The starting design is an antibody Fv that finds no well-defined position on its target, a bacterial condensation domain-containing protein. Every structure and binding change described here is computed, not measured.

Target sequence: MAQAIVRGQGTALPAITVADRGEPLPLSFAQQRLWFLAQMEGGSEAYHIPVGLRLKGELDEEALRRALDRIVARHEALRTRFEVQEGQAVQLIVPADVGLTLEWVDLSTEEASEHQLGLQAEAEARAAFDLEQGPLIRGRLVKLGEQEHVLLITMHHIVSDGWSQ

Starting design: VH: EVQLVESGGGLVQPGGSLRLSCAASGYTFSKFTIHWVRQAPGKGLEWVARVIAKDGTTSYNQKFKGRFTLSVDNSKNTAYLQMNSLRAEDTAVYYCARGTLEWWGQGTLVTVSS VL: DIQMTQSPSSLSASVGDRVTITCRSSQSIDPIFLGLTLHWYQQKPGKAPKLLIYTTDKLQSGVPSRFSGSGSGTDFTLTISSLQPEDFATYFCSQGNFMSATFGQGTKVEIK

Co-folded model of the target and the binder:
């Protein structure tokens, strides 16, 4: 659980701003299994959860980016990294304001844009995650036209074991 | 105009090998995937494999994994299907197709018979 | 592994008839995975397949407007609103994703 670095103790201190440096947390049994597999295996895409959503109509990109950043801020599992401390894997919750990395791709002038979208989706879904560095969720926003976009989101399965929706 | 021209088909003995070629023109080859799809006489269509021309990444129908190898040569705008350990049931017309299968070649016949 | 099942396997019809062919996927083809798109092809004897409809309902350039596609989830339909002599052929659906493609077994449309 992330913990504030400074807390007021009834003195004249102002309101305390929580710094999300995070205290180490133990892994669940399911997380330990995925961590172990990530250390031993190539072909890590087997543990990726890719999601794609077609967005029809005019897109307010700034509103979308803010919404995605807010989701990451609300869900500690989405802003987690892992490391080994004293021979054990532990998880660390990173600051709530780190946001979601969202790459932009414009396919609106491409012939065969649906095929090019397929190639984008494959590349995005297969790219490796670094569980020690993070992030464990990422996105790609693909423009197909002024009234059509596709949001690609990929996360590592290890996030889903801590995620309660 | 997009063109895909298959070649290399013919008669081959069981256990033999054959290399099919798909020569592409009329578009930017490296921006697309090339697929191979086959059709046995009187039968339906069966997807064999695909290759992403840009980087050579392949995917195979598991039925053919280990016997068929798909590759590209971007300098020649050509994809190749190397078929080994051929069997009578591999007799088919072999088509190459581009992208999401929106453009097809005319096919090349492979006959596996003694 | 996604399996595509077409219905009927064959049908007989007269010029001018409305023809409907269905394709059922063993898994949903909703846009959660963007490579999961459904296409329709026409094939005449001795010829390569020809794309008619892509992405469920989009008409390929040069294809007559009597062809249309619809559907969602697991159930998809190709409709020929008024069958013409050149439409007697075999029709295939396919599901493609960024990894592979799968075809239905085909529907042969014959003259009555």

Residues are numbered sequentially along each chain. Each design is compared with the parent, meaning the best design so far.

The first design has leucine in place of both heavy-chain Phe32 (CDR-H1) and Gly99 (CDR-H3), and tryptophan in place of light-chain Phe98 (CDR-L3). The combination is predicted to be deleterious. Neither it nor the parent has a reliable placement, so contacts cannot explain the difference. The mutations are dropped.

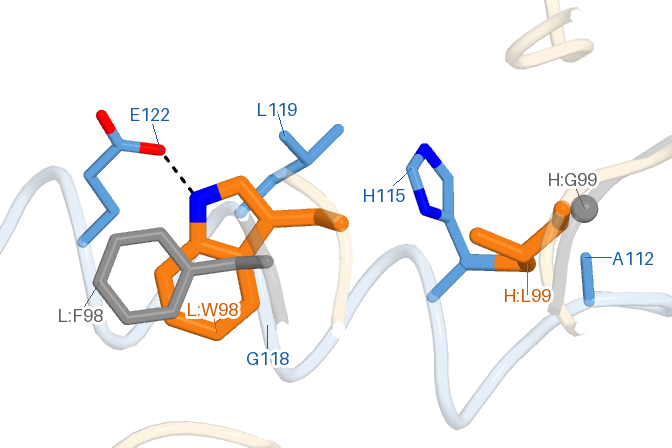
Light-chain Trp98 and heavy-chain Leu99 near target His115, Leu119 and Glu122, with the parent overlaid on the new pose (old side chains gray, new ones orange, target residues blue). The close-ups each come from a single predicted structure, whose polar contacts are dashed; the discussion ignores those that don't recur across predictions.

Serine in place of heavy-chain Phe32, on its own, is also predicted to be deleterious. A large aromatic ring becomes a small polar group, but with the placement still uncertain, no particular contact can be blamed. Phenylalanine stays.

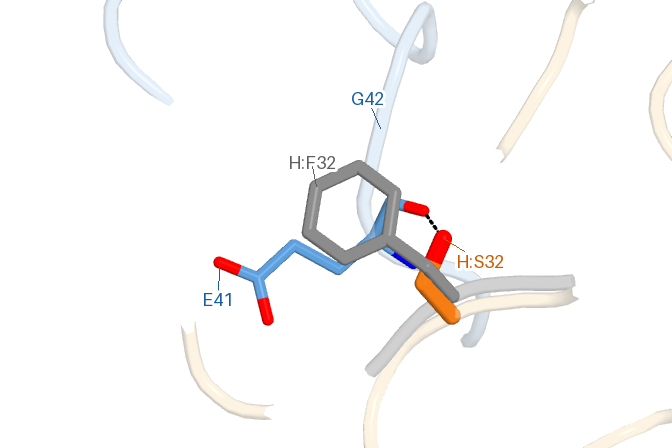
Serine in place of heavy-chain Phe32, with target Glu41 and Gly42 and the parent overlaid on the new pose.

The next design puts tyrosine in place of light-chain Phe98, a mutation predicted to be beneficial. The Fv now has a defined position, with Tyr98 lying against Gly118 and Glu122 on a target helix. Glycine leaves room for a ring to approach the helix, and the added hydroxyl may suit the polar surroundings of the glutamate, although no hydrogen bond is evident. This design becomes the parent.

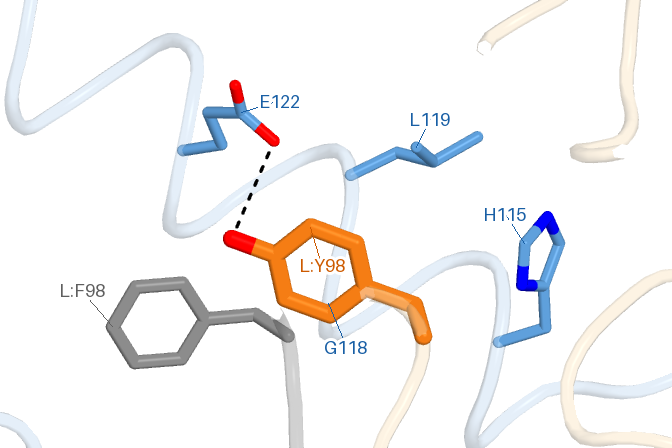
Tyrosine in place of light-chain Phe98, with target His115, Gly118, Leu119 and Glu122 and the previous parent overlaid on the new pose.

Leucine goes in place of both heavy-chain Ile52 (CDR-H2) and light-chain Gly35 (CDR-L1), with phenylalanine back in place of light-chain Tyr98. The result is predicted to be deleterious. In the parent, Ile52 rests on target Leu119 and Gly35 has no stable partner, while the new design cannot be placed reliably. Removing the tyrosine hydroxyl is a plausible cause, given the previous result, but the leucines may contribute. The parent stands.

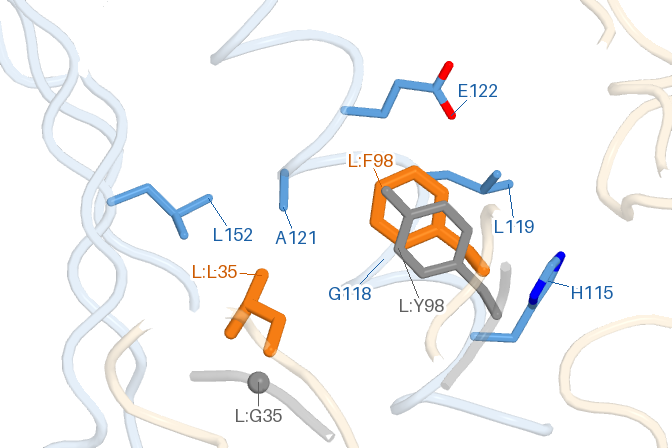
Light-chain Phe98 and Leu35 in place of tyrosine and glycine, with target Gly118, Ala121, Glu122 and Leu152.

Another design changes only heavy-chain CDR-H2, with leucine in place of Ile52 and tyrosine in place of both Lys54 and Thr57. It is predicted to be strongly deleterious and is set aside. In the parent, Lys54 has no lasting contact and Thr57 only grazes target Arg126. After the mutations the placement becomes uncertain, perhaps because two bulky rings and a reshaped contact with target Leu119 fit poorly beside the helix.

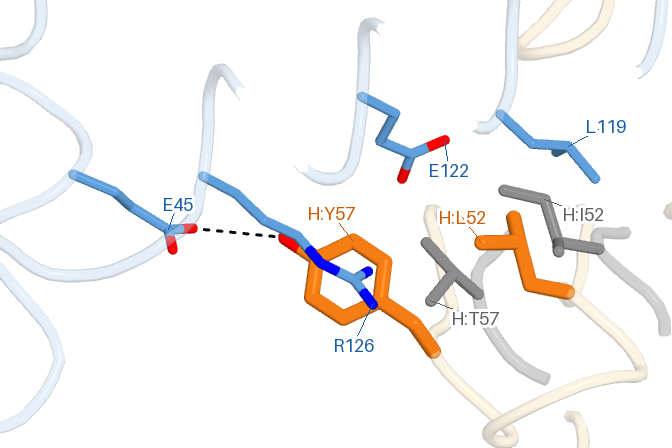
Heavy-chain Leu52 and Tyr57 in place of isoleucine and threonine, with target Glu45, Leu119, Glu122 and Arg126.

Arginine in place of heavy-chain Gly99 is predicted to be strongly deleterious by itself. The glycine just brushes target His115, and with arginine the Fv loses its defined position. There is probably too little room for a long, charged side chain, or the loop may need glycine's backbone freedom. Glycine is retained.

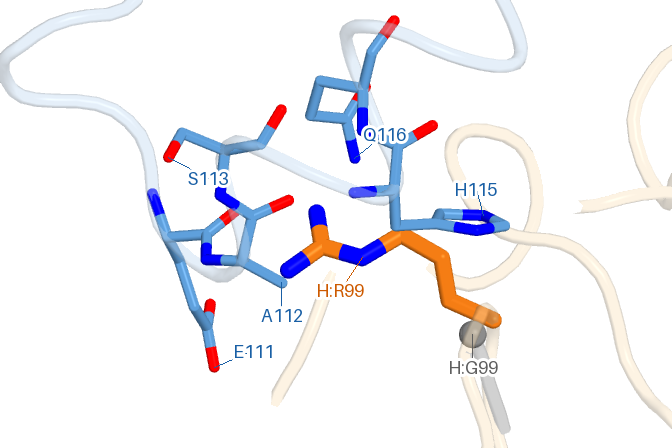
Arginine in place of heavy-chain Gly99, overlaid on the parent's pose beside target Glu111, Ala112, His115 and Gln116.

The following design combines heavy-chain leucine in place of Ile52, proline in place of Gly99 and aspartate in place of Thr100 with leucine in place of light-chain Pro31. Again the prediction is strongly deleterious. The parent's Thr100 sits against target His115 and its Pro31 skims target Arg54, whereas the new design has no dependable pose. Proline could distort CDR-H3, and aspartate could be repelled by nearby target Glu114, but neither effect is isolated. None of the mutations is kept.

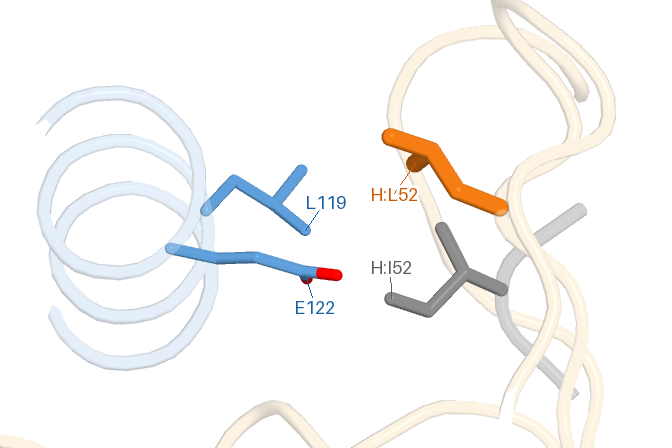
Leucine in place of heavy-chain Ile52, with target Leu119 and Glu122.

Next, valine goes in place of both heavy-chain Ile52 and light-chain Thr55 (CDR-L2), and leucine in place of light-chain Gly35. Together they are predicted to be beneficial. Val52 keeps the contact with target Leu119, Val55 packs against target Glu114 where threonine hardly reached, and Leu35 gains a contact with target Gly52 on a strand.

Elsewhere, heavy-chain Thr100 picks up target Glu114 and light-chain Tyr98 picks up target Ala121. Heavy-chain Arg98 loses its salt bridge to target Glu111, light-chain Ile32 its backbone hydrogen bond to target Arg54, and light-chain Phe33 its contact with target Leu53. The added packing seems to outweigh these losses, and all three mutations carry forward.

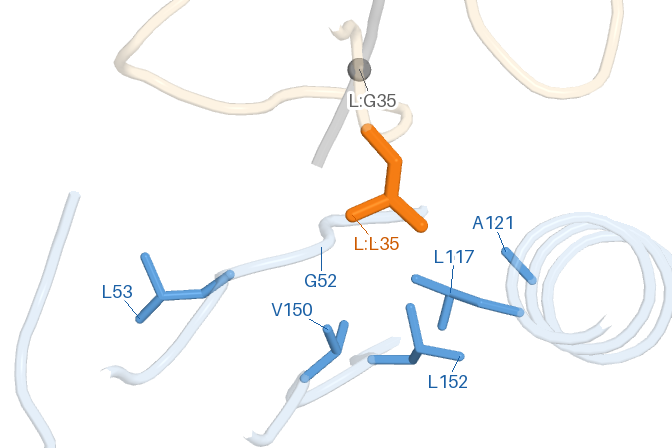
Leucine in place of light-chain Gly35, with target Gly52, Leu53, Ala121, Val150 and Leu152.

On this parent, leucine in place of heavy-chain Phe32 accompanies three light-chain mutations: valine in place of Phe33, alanine in place of Val55 and leucine in place of Tyr98. The set is predicted to be strongly deleterious and is discarded. Leu32 keeps target His115 but loses Ala112. Val33 gives up target Val51 for a faint touch on Pro50, Ala55 only grazes target Glu114 and Arg54, and Leu98 trades target Ala121 and Glu122 for Leu119. Heavy-chain Thr33 gains a hydrogen bond to target His115, while the backbone of heavy-chain Lys31 loses one to target Gln116. Shrinking four contacting side chains probably leaves the interface underfilled.

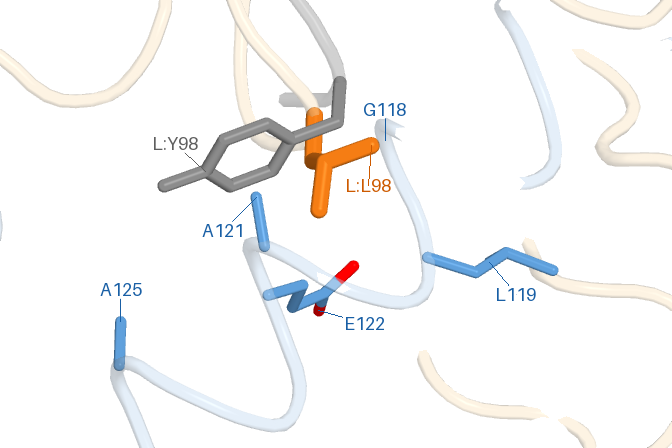
Leucine in place of light-chain Tyr98, with target Gly118, Leu119, Ala121, Glu122 and Ala125.

With methionine in place of heavy-chain Phe32, glutamate in place of heavy-chain Thr57 and arginine in place of light-chain framework residue Tyr54, the predicted effect is strongly deleterious. In the parent, Phe32 covers target Ala112 and His115, Thr57 hydrogen-bonds to target Arg126, and Tyr54 leans on target Glu114. The new charges look complementary to those partners, yet no clear pose remains. Losing two aromatic surfaces may cost more than charge pairing can return. The parent is unchanged.

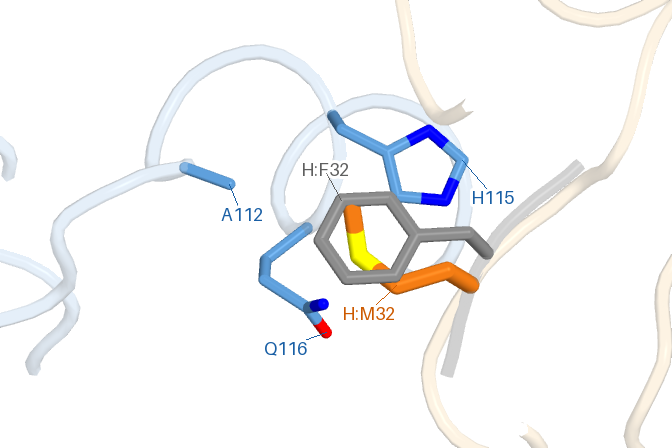
Methionine in place of heavy-chain Phe32, with target Ala112, His115 and Gln116.

Proline in place of heavy-chain Thr57 comes with light-chain aspartate in place of Pro31, arginine in place of Met99 and threonine in place of Ala101. This design is predicted to be beneficial and becomes the parent. Pro57 exchanges the hydrogen bond for packing against target Glu122 and Arg126. Arg99, in CDR-L3, forms a salt bridge with Glu45 in a target loop, where methionine had no stable partner, and light-chain Ile32 gains a contact with target Val51. Light-chain positions 31 and 101 make no steady contact before or after. Pro57 and Arg99 are therefore the likelier contributors, though neither is tested alone.

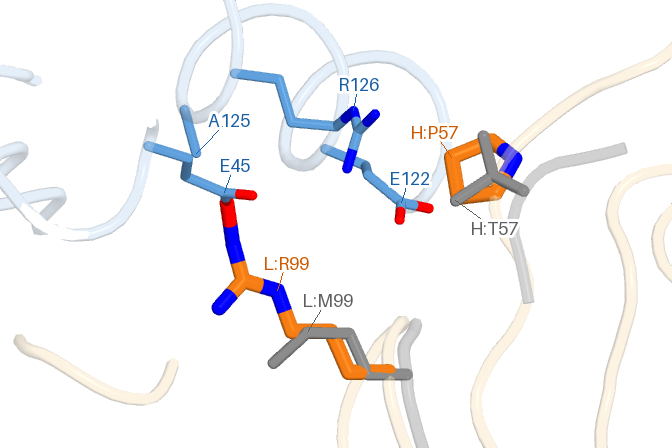
Heavy-chain Pro57 and light-chain Arg99 in place of threonine and methionine, with target Glu45, Glu122, Ala125 and Arg126.

Leucine in place of heavy-chain Thr33, lysine in place of light-chain Phe33 and phenylalanine in place of light-chain Tyr98 are together predicted to be strongly deleterious. Leu33 keeps the backbone hydrogen bond to target His115 and adds packing there and on target Leu119, but heavy-chain Val52 loses its own hold on Leu119. Lys33 only skims target Pro50 and Val51, where the ring covered Ile49 and Val51. Phe98 retains tyrosine's contacts and adds target Ala125. Placing a charge at a hydrophobic patch is a likely cost, as is losing the hydroxyl. All three are dropped.

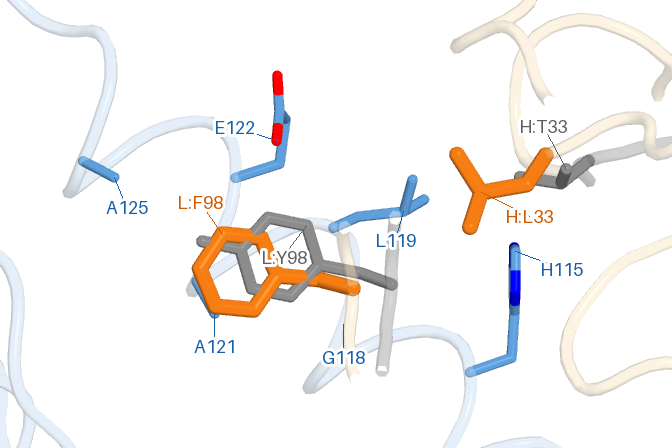
Light-chain Phe98 and heavy-chain Leu33 in place of tyrosine and threonine, with target His115, Gly118, Leu119, Glu122 and Ala125.

The next design has phenylalanine in place of heavy-chain Arg50, isoleucine in place of light-chain Leu35 and arginine in place of light-chain Lys58. It too is predicted to be strongly deleterious. The salt bridge from Arg50 to target Glu122 disappears, and Phe50 finds no partner. Arg58 keeps lysine's salt bridges to target Glu114 and Glu148, but now lies near positively charged target Lys56 as well as Arg54. Ile35 adds target Val51 to its contact with Gly52. In the heavy chain, Lys31 gains a salt bridge to target Glu110 and Thr33 packs against target His115, while Thr100 loses target Glu114. The lost bridge and extra repulsion plausibly outweigh the gains, and the parent stays.

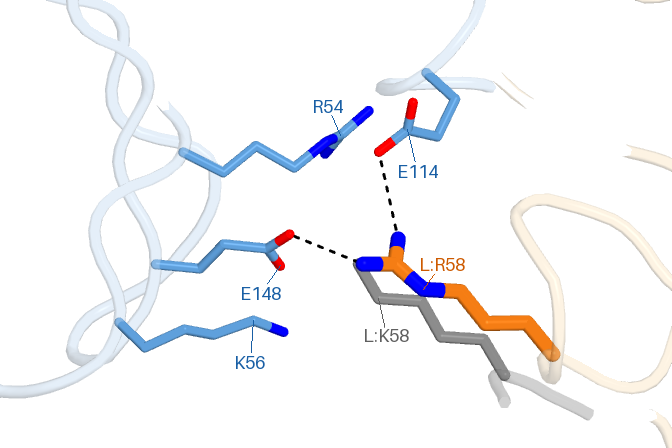
Arginine in place of light-chain Lys58, with target Arg54, Lys56, Glu114 and Glu148.

Leucine in place of heavy-chain Phe32, now as a single mutation, is predicted to be deleterious. Leucine still meets target His115 but no longer reaches Ala112, which suggests that the broader ring is better at spanning both. Phenylalanine is kept.

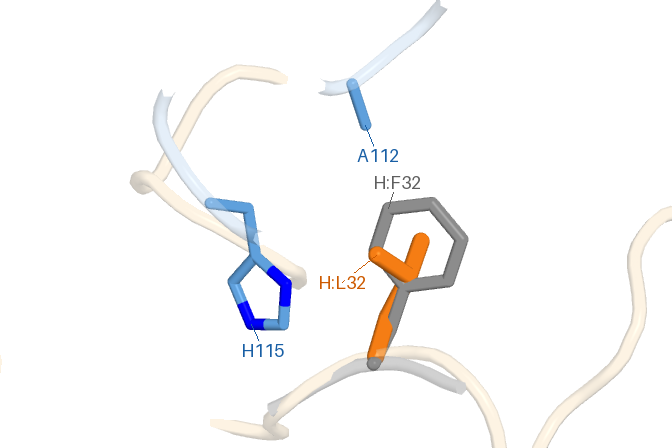
Leucine in place of heavy-chain Phe32, with target Ala112 and His115.

The best design overall carries heavy-chain Val52 and Pro57 with light-chain Asp31, Leu35, Val55, Tyr98, Arg99 and Thr101. It is predicted to bind far better than the starting design, although confidence in its modelled interface is only moderate.

Final design: VH: EVQLVESGGGLVQPGGSLRLSCAASGYTFSKFTIHWVRQAPGKGLEWVARVVAKDGPTSYNQKFKGRFTLSVDNSKNTAYLQMNSLRAEDTAVYYCARGTLEWWGQGTLVTVSS VL: DIQMTQSPSSLSASVGDRVTITCRSSQSIDDIFLLLTLHWYQQKPGKAPKLLIYVTDKLQSGVPSRFSGSGSGTDFTLTISSLQPEDFATYFCSQGNYRSTTFGQGTKVEIK

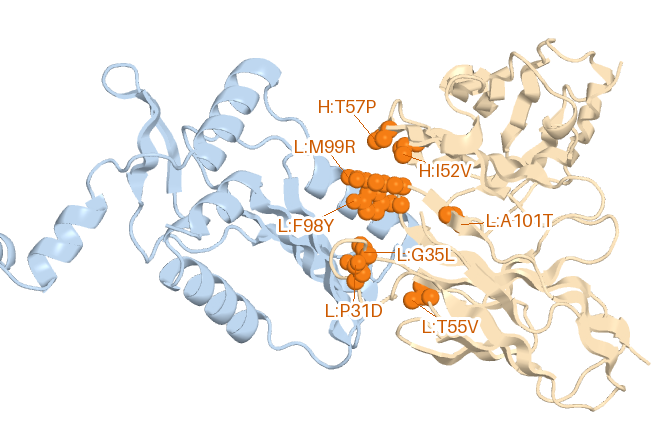
The final complex, with the target pale blue, the Fv pale orange and the side chains that differ from the start as orange spheres.

For this target, the predictions favor covering the helix from Glu114 to Arg126 together with the strand from Ile49 to Leu53. On the helix they favor aromatic rings: heavy-chain Phe32 over target Ala112 and His115, light-chain Tyr54 at target Glu114, and light-chain Tyr98 over target Gly118, Ala121 and Glu122. Compact side chains fill in around them at heavy-chain Val52, Pro57 and Thr100 and light-chain Val55, while the CDR-H1 backbone hydrogen-bonds to target His115 and Gln116. The strand is met by hydrophobic light-chain Ile32, Phe33 and Leu35. Positive residues pair with the target's glutamates: heavy-chain Arg50 with Glu122, light-chain Lys58 with Glu114 and Glu148, and light-chain Arg99 with Glu45.

The clearest predicted preferences come from single mutations: tyrosine over phenylalanine at light-chain 98, phenylalanine over leucine or serine at heavy-chain 32, and glycine over arginine at heavy-chain 99. More tentatively, the combined mutations argue against replacing contacting rings with smaller or charged side chains, adding bulk to CDR-H2, or giving up the salt bridge to target Glu122.